The target was an antibiotic biosynthesis monooxygenase from the Bacteroidota/Chlorobiota group.

Target sequence, possibly a single domain: MGSPLVRIVRLTLRPDAVDAFREIFEKAAPVIRSSPGCISLELWADARFPNIVTTHSRWENAEALEHYRSSPFFRQTWARTKTLFAAPPFAASHVVAG

Starting nanobody, numbered sequentially along the chain: QVQLVESGGGLVQAEGSLRLSCLVSGDTELILFMGWYRQAPGKQREFVARIFWDGSTKYADSVRGRFTISKDNSKKTLYLQMGSLQPEDTAVYYCRLLASGSYWGQGTQVTVSS

Modelled complex:
């Protein structure tokens, strides 16, 4: 019984690839949400720049996140998503502190 | 290097049919989708149909039920079967492939006469 983990991933996409990313996310989101230990998943678009997107996900613990990130599904999805980047992604895990 | 070559365009009477082909050459990895877009005179290029890596498809509302996208992996060819054509379908049709890069064909003209 560990503290929930919050995973933030911020992507800067090529401007001509935003619609492709949205479709990748639409297909992937149900699978991610069904992963053992996934509590929630949201996609955020930057309020000014539609090609800057953030996924916010919550996981029961770090082991659940790592199990998902080690899966063949994650590897395939990430490989496809990487082709859309205009800049290196940012990703970090957090615990709730307040 | 990926190259896309469209064919099958031409002049057809309203209510007729055409099949467009797009031959893909070169090495392709991690294809996310292939698709068809069109541009009518004086208008912006618009989405027509898309087929994804998992075989699922999407269509613009204006063509749903009349057009069918498909691919033949052994022939490296993307198809667009266009039925019940109307003059409003007149446009240059472009093939697109999205993978590590975004690739476009040169376009093929479809003209639907009344």
């Amino acid at each position: 019984m560990g503290s929930p983990l919050v995973r933030i991933v911020r992507l800067t996409l090529r401007p001509d690839a935003v619609d492709a990313f949205r479709e990748i996310f639409e297909k992937a989101a149900p699978v991610i949400r069904s992963s053992p230990g996934c509590i929630s998943l949201e996609l955020w678009a930057d309020a000014r720049f539609p090609n800057i997107v953030t996924t916010h996900s919550r996981w029961e613990n770090a082991e659940a996140l790592e199990h998902y990130r080690s899966s063949p599904f994650f590897r395939q999805t990430w490989a496809r998503t990487k082709t859309l980047f205009a800049a290196p992604p940012f990703a970090a895990s957090h615990v709730v502190a307040g | 290097q990926v190259q896309l070559v469209e064919s099958g365009g031409g002049l057809v009477q309203a209510e007729g049919s055409l099949r467009l082909s797009c031959l893909v050459s070169g090495d392709t990895e991690l294809i996310l989708f292939m698709g068809w877009y069109r541009q009518a005179p004086g208008k912006q290029r618009e989405f027509v149909a898309r087929i994804f890596w998992d075989g699922s498809t999407k269509y613009a509302d204006s063509v749903r039920g009349r057009f069918t996208i498909s691919k033949d992996n052994s022939k490296k060819t993307l198809y667009l079967q266009m039925g019940s054509l109307q003059p409003e379908d007149t446009a240059v049709y472009y093939c697109r492939l999205l993978a590590s890069g975004s690739y476009w064909g040169q376009g093929t003209q479809v003209t639907v006469s009344s």

All structures, and every gain or loss described here, were estimated by computation rather than measured.

## Mutant 1: S100K

The replacement S100K, in CDR3, reduced predicted binding relative to the starting design. The serine had only grazed the target's R14 and T83, and the lysine mutant could not be placed reliably on the target, leaving the cause unclear. The starting design remained the running best.

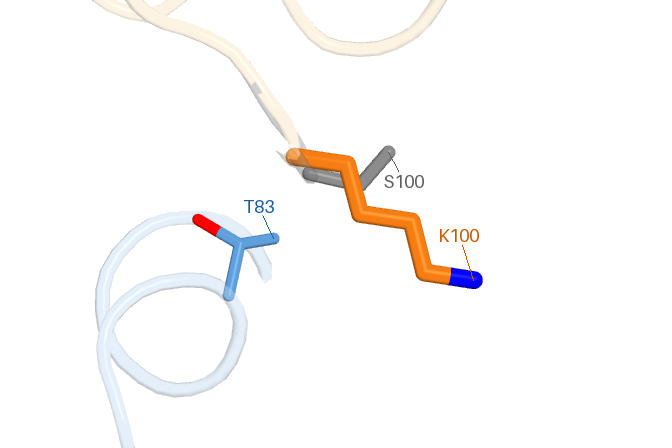
S100K near target T83, with the old side chain in gray, the new one in orange and the target in blue. Here and below, any dashes link polar atoms that lie close in one sampled model; a bond that most other predictions lack is treated as absent in the text.

## Mutant 2: L98I+A99G

With L98I+A99G in CDR3, the modelled interaction got stronger, and this mutant became the running best. Binder L98 had rested against target L84, whereas isoleucine lay loosely near D16, A20 and L84. Glycine gave up the alanine's backbone hydrogen bond to target T83 and only brushed R14, T83 and L84, while binder L32 lost contact with target I24. These lighter contacts did not explain the gain.

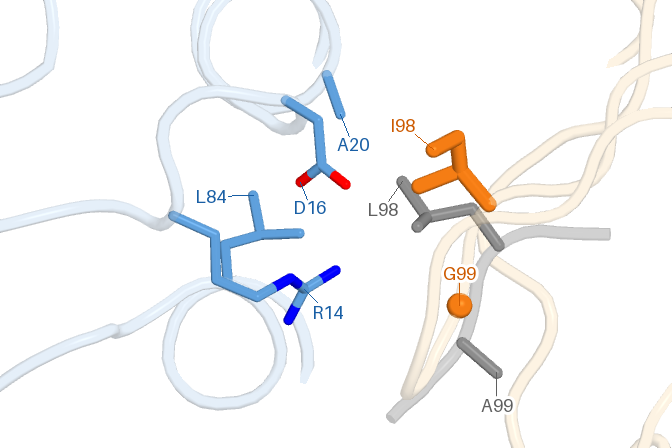
L98I+A99G with target R14, D16, A20 and L84.

## Mutant 3: L32I

Predicted binding was greatly improved by L32I in CDR1, which was carried forward. Leucine had leaned on the target's R80 and L84; isoleucine kept R80 and met A20 and I24 instead of L84. In CDR3, I98 gained contact with target A17, and the backbones of G99 and S100 formed hydrogen bonds to target R14. Isoleucine branches closer to the backbone than leucine, and this shape may have suited the nonpolar helical patch while letting CDR3 settle.

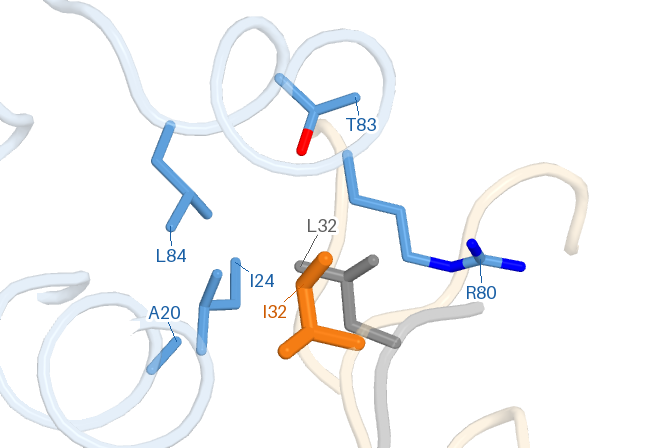
L32I among target A20, I24, R80, T83 and L84.

## Mutant 4: I32L+R50K

I32L+R50K made the modelled interaction much weaker than in the running best, and was discarded. No dependable complex emerged. The pair removed the isoleucine that met target A20, I24 and R80, along with the CDR2 arginine that formed salt bridges to target D19 and E23. Lysine kept the charge but lacked arginine's broad hydrogen-bonding group, although the leucine alone might have accounted for the loss.

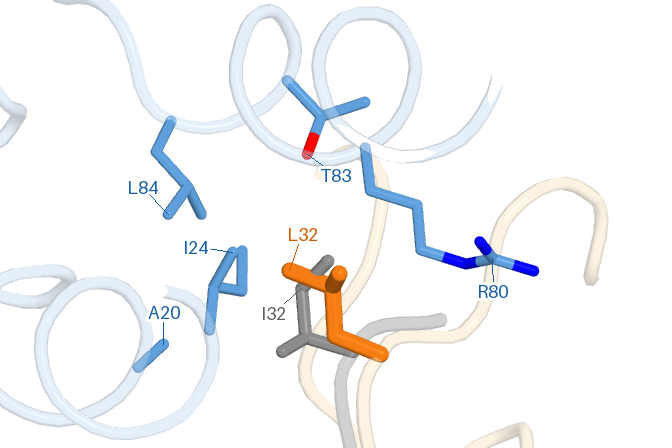
I32L beside target A20, I24, R80, T83 and L84.

## Mutant 5: R96V

R96V, in CDR3, sharply reduced predicted binding and was not kept. The arginine had donated a hydrogen bond to the backbone of target D16 and formed a salt bridge with D19. A short, nonpolar valine could do neither, which probably explained why the mutant's position on the target became uncertain.

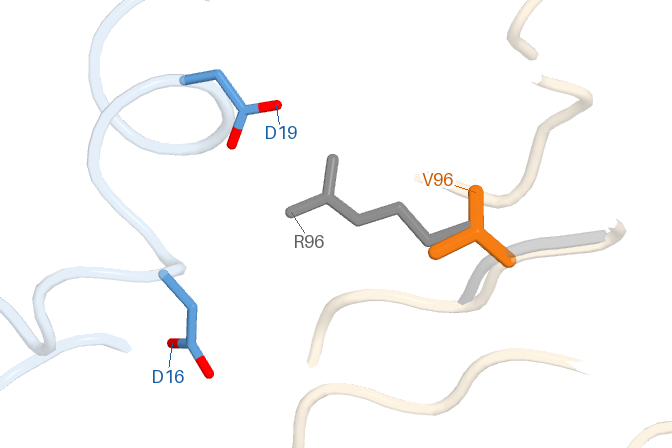
R96V, overlaid on the earlier design's pose, with target D16 and D19.

## Mutant 6: S100K+S102N

The CDR3 pair S100K+S102N improved predicted binding and became the running best. K100 preserved the backbone hydrogen bond to target R14 and added contact with T83. N102 stayed against target D16 but lost the serine's hydrogen bond to it. S100K alone had been unfavorable in the starting design, so the gain may have depended on the remodelled interface, on N102, or on both.

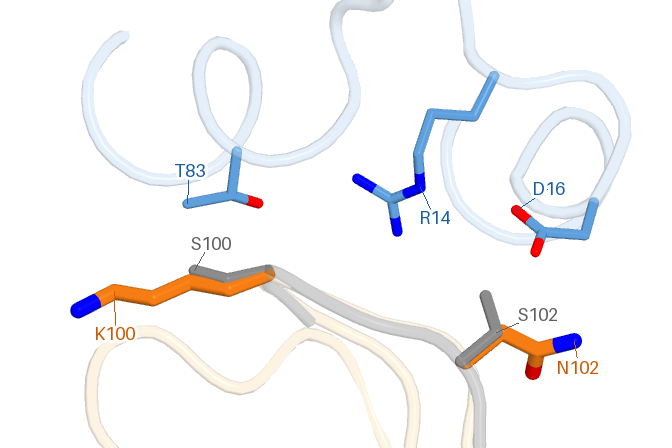
S100K+S102N with target R14, D16 and T83.

## Mutant 7: F33W+G99S

Under F33W+G99S the modelled interaction got much weaker, and neither replacement was retained. In CDR1, F33 had lain against the target's A20 and E23, which tryptophan hardly reached. S99 kept the CDR3 backbone bond to target R14. Elsewhere, binder I31 and R96 lost their hydrogen bonds to target R80 and D16, and binder I32 left A20. Added bulk at either position may have displaced the nanobody.

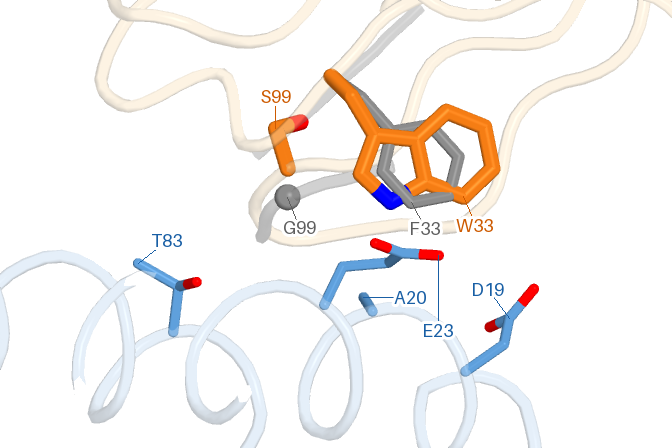
F33W+G99S with target D19, A20, E23 and T83.

## Mutant 8: F52Q+R96H

Predicted binding fell steeply with F52Q+R96H, which was set aside. No trustworthy binding geometry was obtained. Glutamine removed the CDR2 aromatic ring that had covered target E23 and K27, while histidine, shorter than arginine and mostly neutral, was a poor substitute opposite target D16 and D19. The result agreed with R96V but did not separate the two replacements.

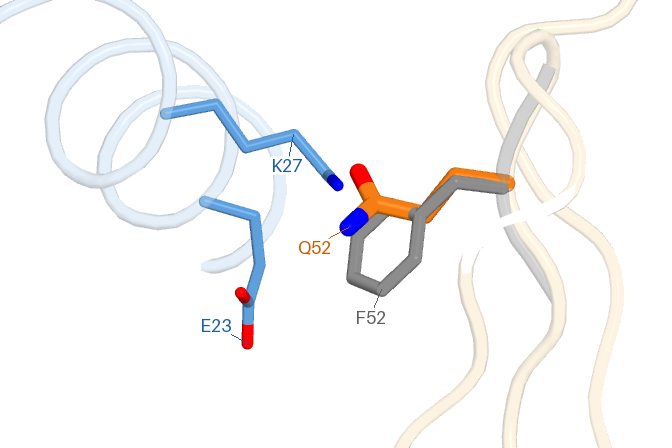
F52Q, overlaid on the earlier design's pose, with target E23 and K27.

## Mutant 9: I31A+G99A

I31A+G99A reduced predicted binding, leaving the running best in place. In CDR1, the backbone hydrogen bond from I31 to target R80 gave way to a glancing contact. A99 maintained the bond to target R14, and binder L30 gained contact with target A79. The isoleucine may have helped position the CDR1 backbone, though a cost from the methyl group at 99 could not be excluded.

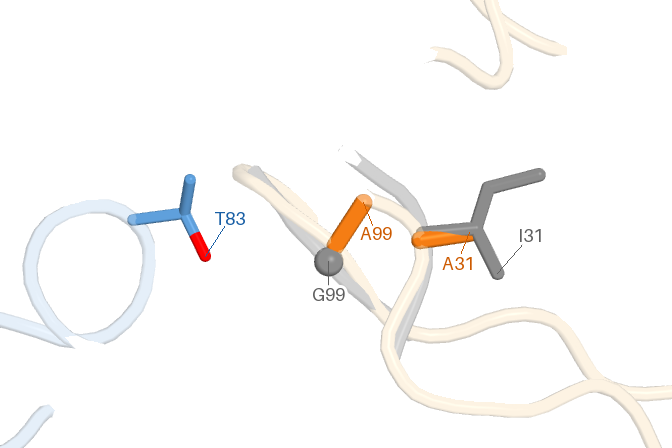
I31A+G99A with target T83.

## Mutant 10: I98L

The modelled interaction got weaker with I98L in CDR3, so isoleucine was retained. It had contacted both A17 and A20 of the target, whereas leucine reached only A20. Binder F33 also lost target E23, although binder R50 gained a salt bridge to target D19. Isoleucine's shape appeared better suited to the alanine patch.

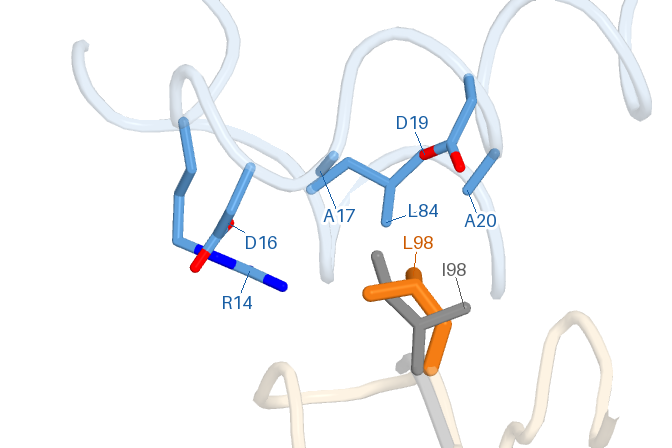
I98L among target R14, D16, A17, D19, A20 and L84.

## Mutant 11: D54N

D54N, in CDR2, greatly reduced predicted binding and was dropped. The aspartate had formed a salt bridge with target K27, and without it the complex could not be modelled with confidence. Because asparagine is nearly the same size but neutral, the negative charge was probably what mattered.

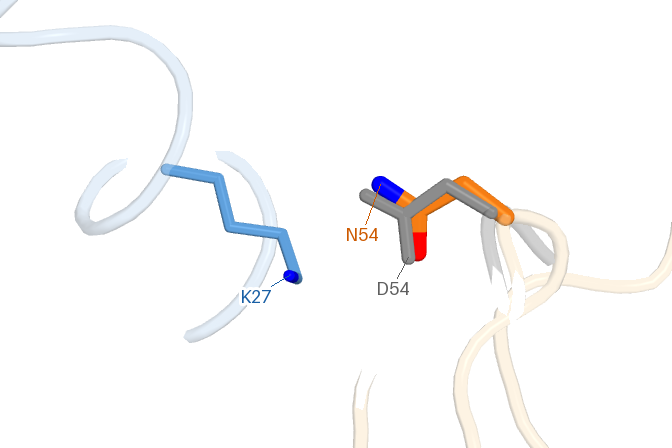
D54N, overlaid on the earlier design's pose, with target K27.

## Mutant 12: I32N

A far weaker modelled interaction followed I32N, and the running best stood. Asparagine formed a hydrogen bond to target T83 but abandoned the isoleucine's contacts with A20, I24 and R80. The polar bond apparently could not repay the loss of nonpolar packing.

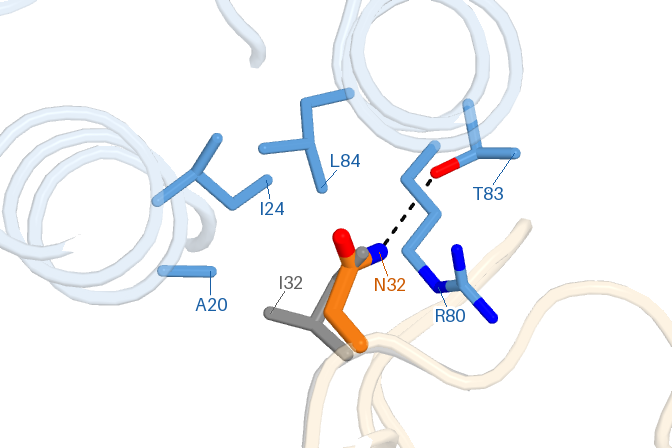
I32N among target A20, I24, R80, T83 and L84.

## Mutant 13: I31V+F52V

For I31V+F52V, predicted binding was much reduced, and the pair was not adopted. The mutant had no well-defined placement. Valine shortened the residue whose backbone bonded to target R80 and replaced the ring lying over target E23 and K27. The latter was the larger chemical change, but neither was tested alone.

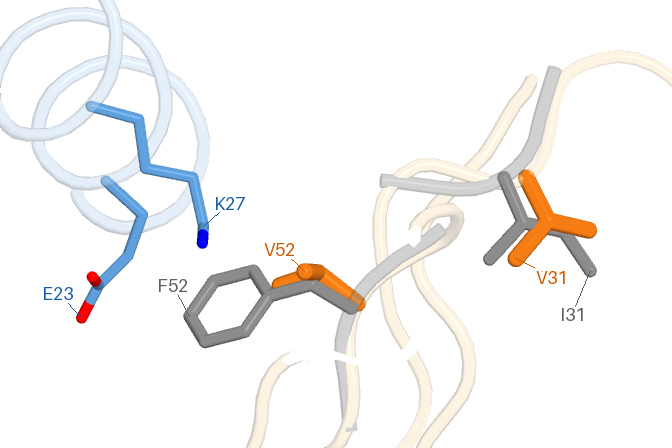
I31V+F52V, overlaid on the earlier design's pose, with target E23 and K27.

## Mutant 14: R50Y+F52D

R50Y+F52D in CDR2 weakened the modelled interaction severely and was discarded. The resulting structure was too uncertain to interpret. Tyrosine could not reproduce the arginine's salt bridge to target E23, and aspartate put a negative charge where phenylalanine had contacted that same glutamate and K27. Both plausibly worsened the charge match.

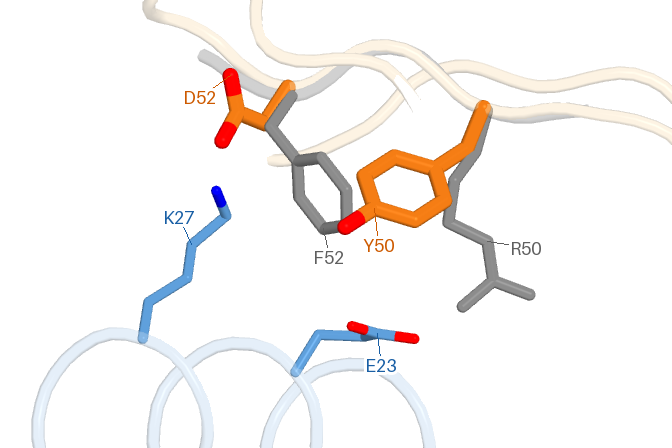
R50Y+F52D, overlaid on the earlier design's pose, with target E23 and K27.

## Mutant 15: R50I

R50I alone greatly reduced predicted binding, and arginine was kept. It had lain along target E23 and paired with its charge; with isoleucine, no reliable arrangement was found. This suggested a need for a long, basic side chain, although the earlier lysine mutant, which also carried I32L, left open whether charge alone sufficed.

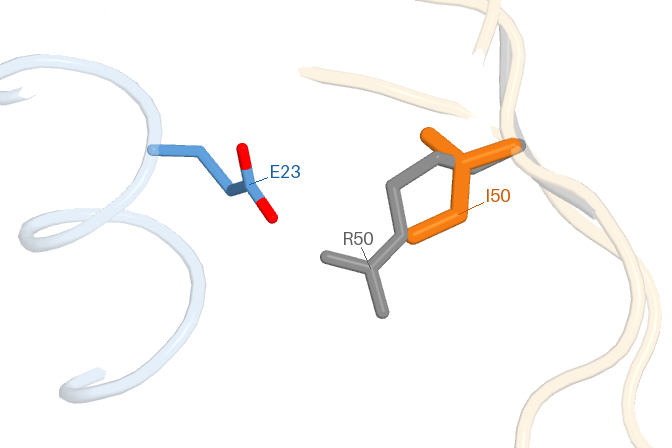
R50I, overlaid on the earlier design's pose, with target E23.

## Mutant 16: L30T+I32G

The modelled interaction was much weaker for L30T+I32G in CDR1, which went no further. T30 kept the leucine's contact with target T83 and added R80, but G32 lost target A20 and I24 and only skimmed R80. Binder G99 gained a backbone bond to target T83, while binder R96 lost its bond to D16 and I98 left A17. Removing the side chain at 32 probably left a gap and unsettled CDR3.

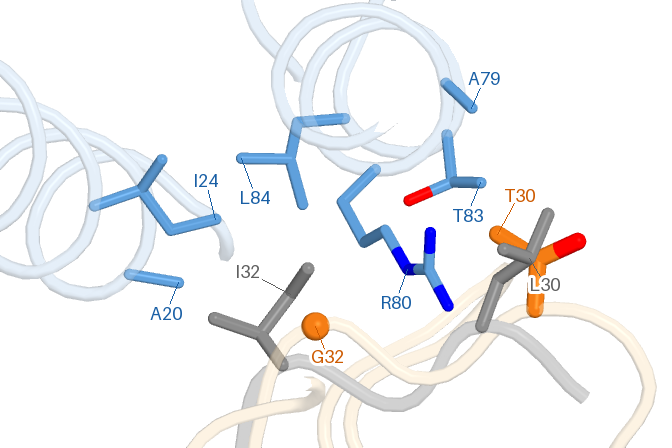
L30T+I32G with target A20, I24, A79, R80, T83 and L84.

## Mutant 17: L30Y+I32L

L30Y+I32L also lowered predicted binding by a wide margin and was not carried forward. Tyrosine, like the leucine before it, contacted target T83. L32 held target I24 and R80 but exchanged A20 for L84. Target T83 gained a bond to the backbone of binder G99 and lost contact with binder K100. The result fitted a preference for isoleucine at 32, though tyrosine may have contributed.

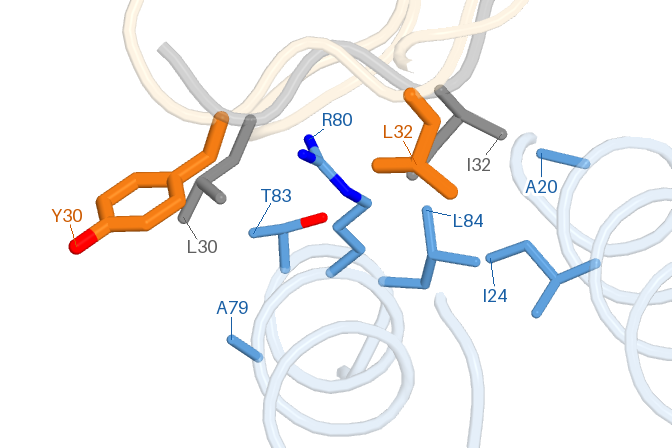
L30Y+I32L with target A20, I24, A79, R80, T83 and L84.

## Mutant 18: L30K+F52G

With L30K+F52G, predicted binding was strongly reduced and the running best was unchanged. The mutant could not be positioned with any certainty. Lysine replaced a nonpolar contact with target T83 and may have brought positive charge near R80, while glycine removed the ring against target E23 and K27. Either could have been responsible.

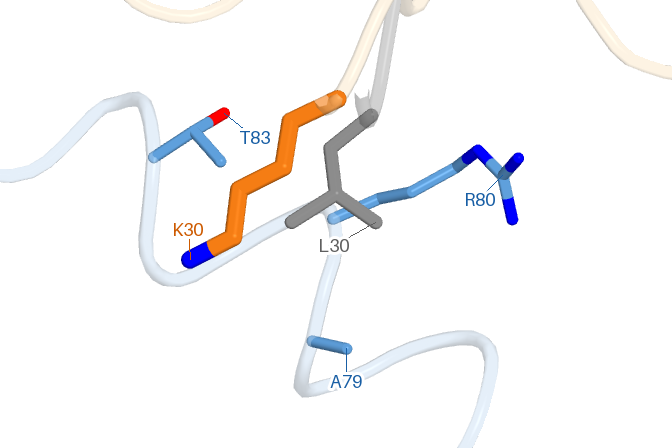
L30K, overlaid on the earlier design's pose, with target A79, R80 and T83.

## Mutant 19: S56T+G99P

S56T+G99P left the modelled interaction far weaker and was not retained. No credible complex was predicted. In CDR2, S56 had hydrogen-bonded to target K27, a role threonine might in principle preserve. Proline restricts the backbone and may have distorted the CDR3 segment bonded to target R14, making it the likelier but unproven cause.

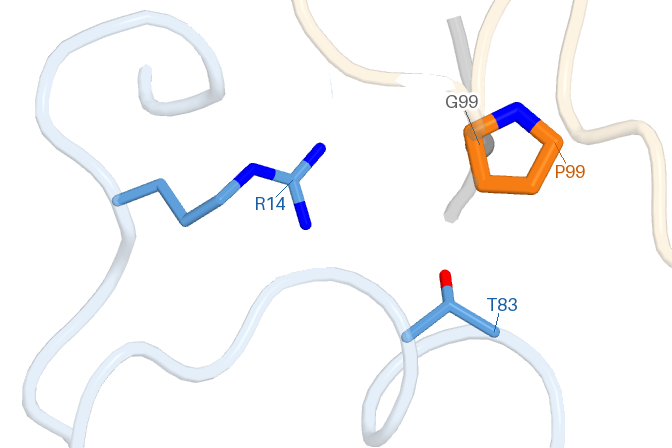
G99P, overlaid on the earlier design's pose, with target R14 and T83.

## Final design and target preferences

The best design overall was mutant 6, carrying L32I+L98I+A99G+S100K+S102N. Its interface was confidently modelled, and its predicted binding was greatly improved over the start.

Final sequence: QVQLVESGGGLVQAEGSLRLSCLVSGDTELIIFMGWYRQAPGKQREFVARIFWDGSTKYADSVRGRFTISKDNSKKTLYLQMGSLQPEDTAVYYCRLIGKGNYWGQGTQVTVSS

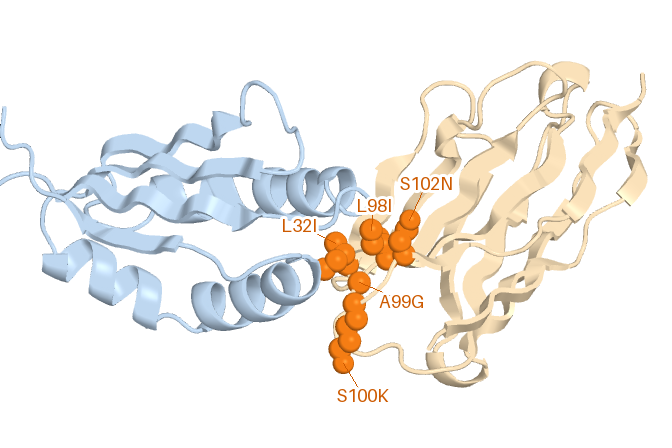
The final complex, with the target in pale blue, the binder in pale orange and side chains differing from the start as orange spheres.

The predictions favored isoleucine at binder position 32, against target A20, I24 and R80, and at 98, against target A17 and A20. Even leucine fared worse at both. They also favored matched charges: binder R96 opposite target D16 and D19, R50 opposite E23, and D54 opposite K27. Each was costly to neutralize on its own.

Evidence was less direct for binder F33 and F52 over the target helix bearing A20, E23 and K27, for L30 and I31 near target T83 and R80, and for S56, G99, K100 and N102, because these were varied in the later designs only in pairs. Binder W53, against target I24, K27 and R80, and K58, paired with target E23 and E26, contributed contacts but were never varied. Overall, the predictions favored snug nonpolar side chains supported by salt bridges and a CDR3 backbone able to bond to target R14. They argued against a polar residue at 32 or loss of charge at 50, 54 or 96 and, more tentatively, against emptying position 32, removing the ring at 52, or enlarging 33 or 99.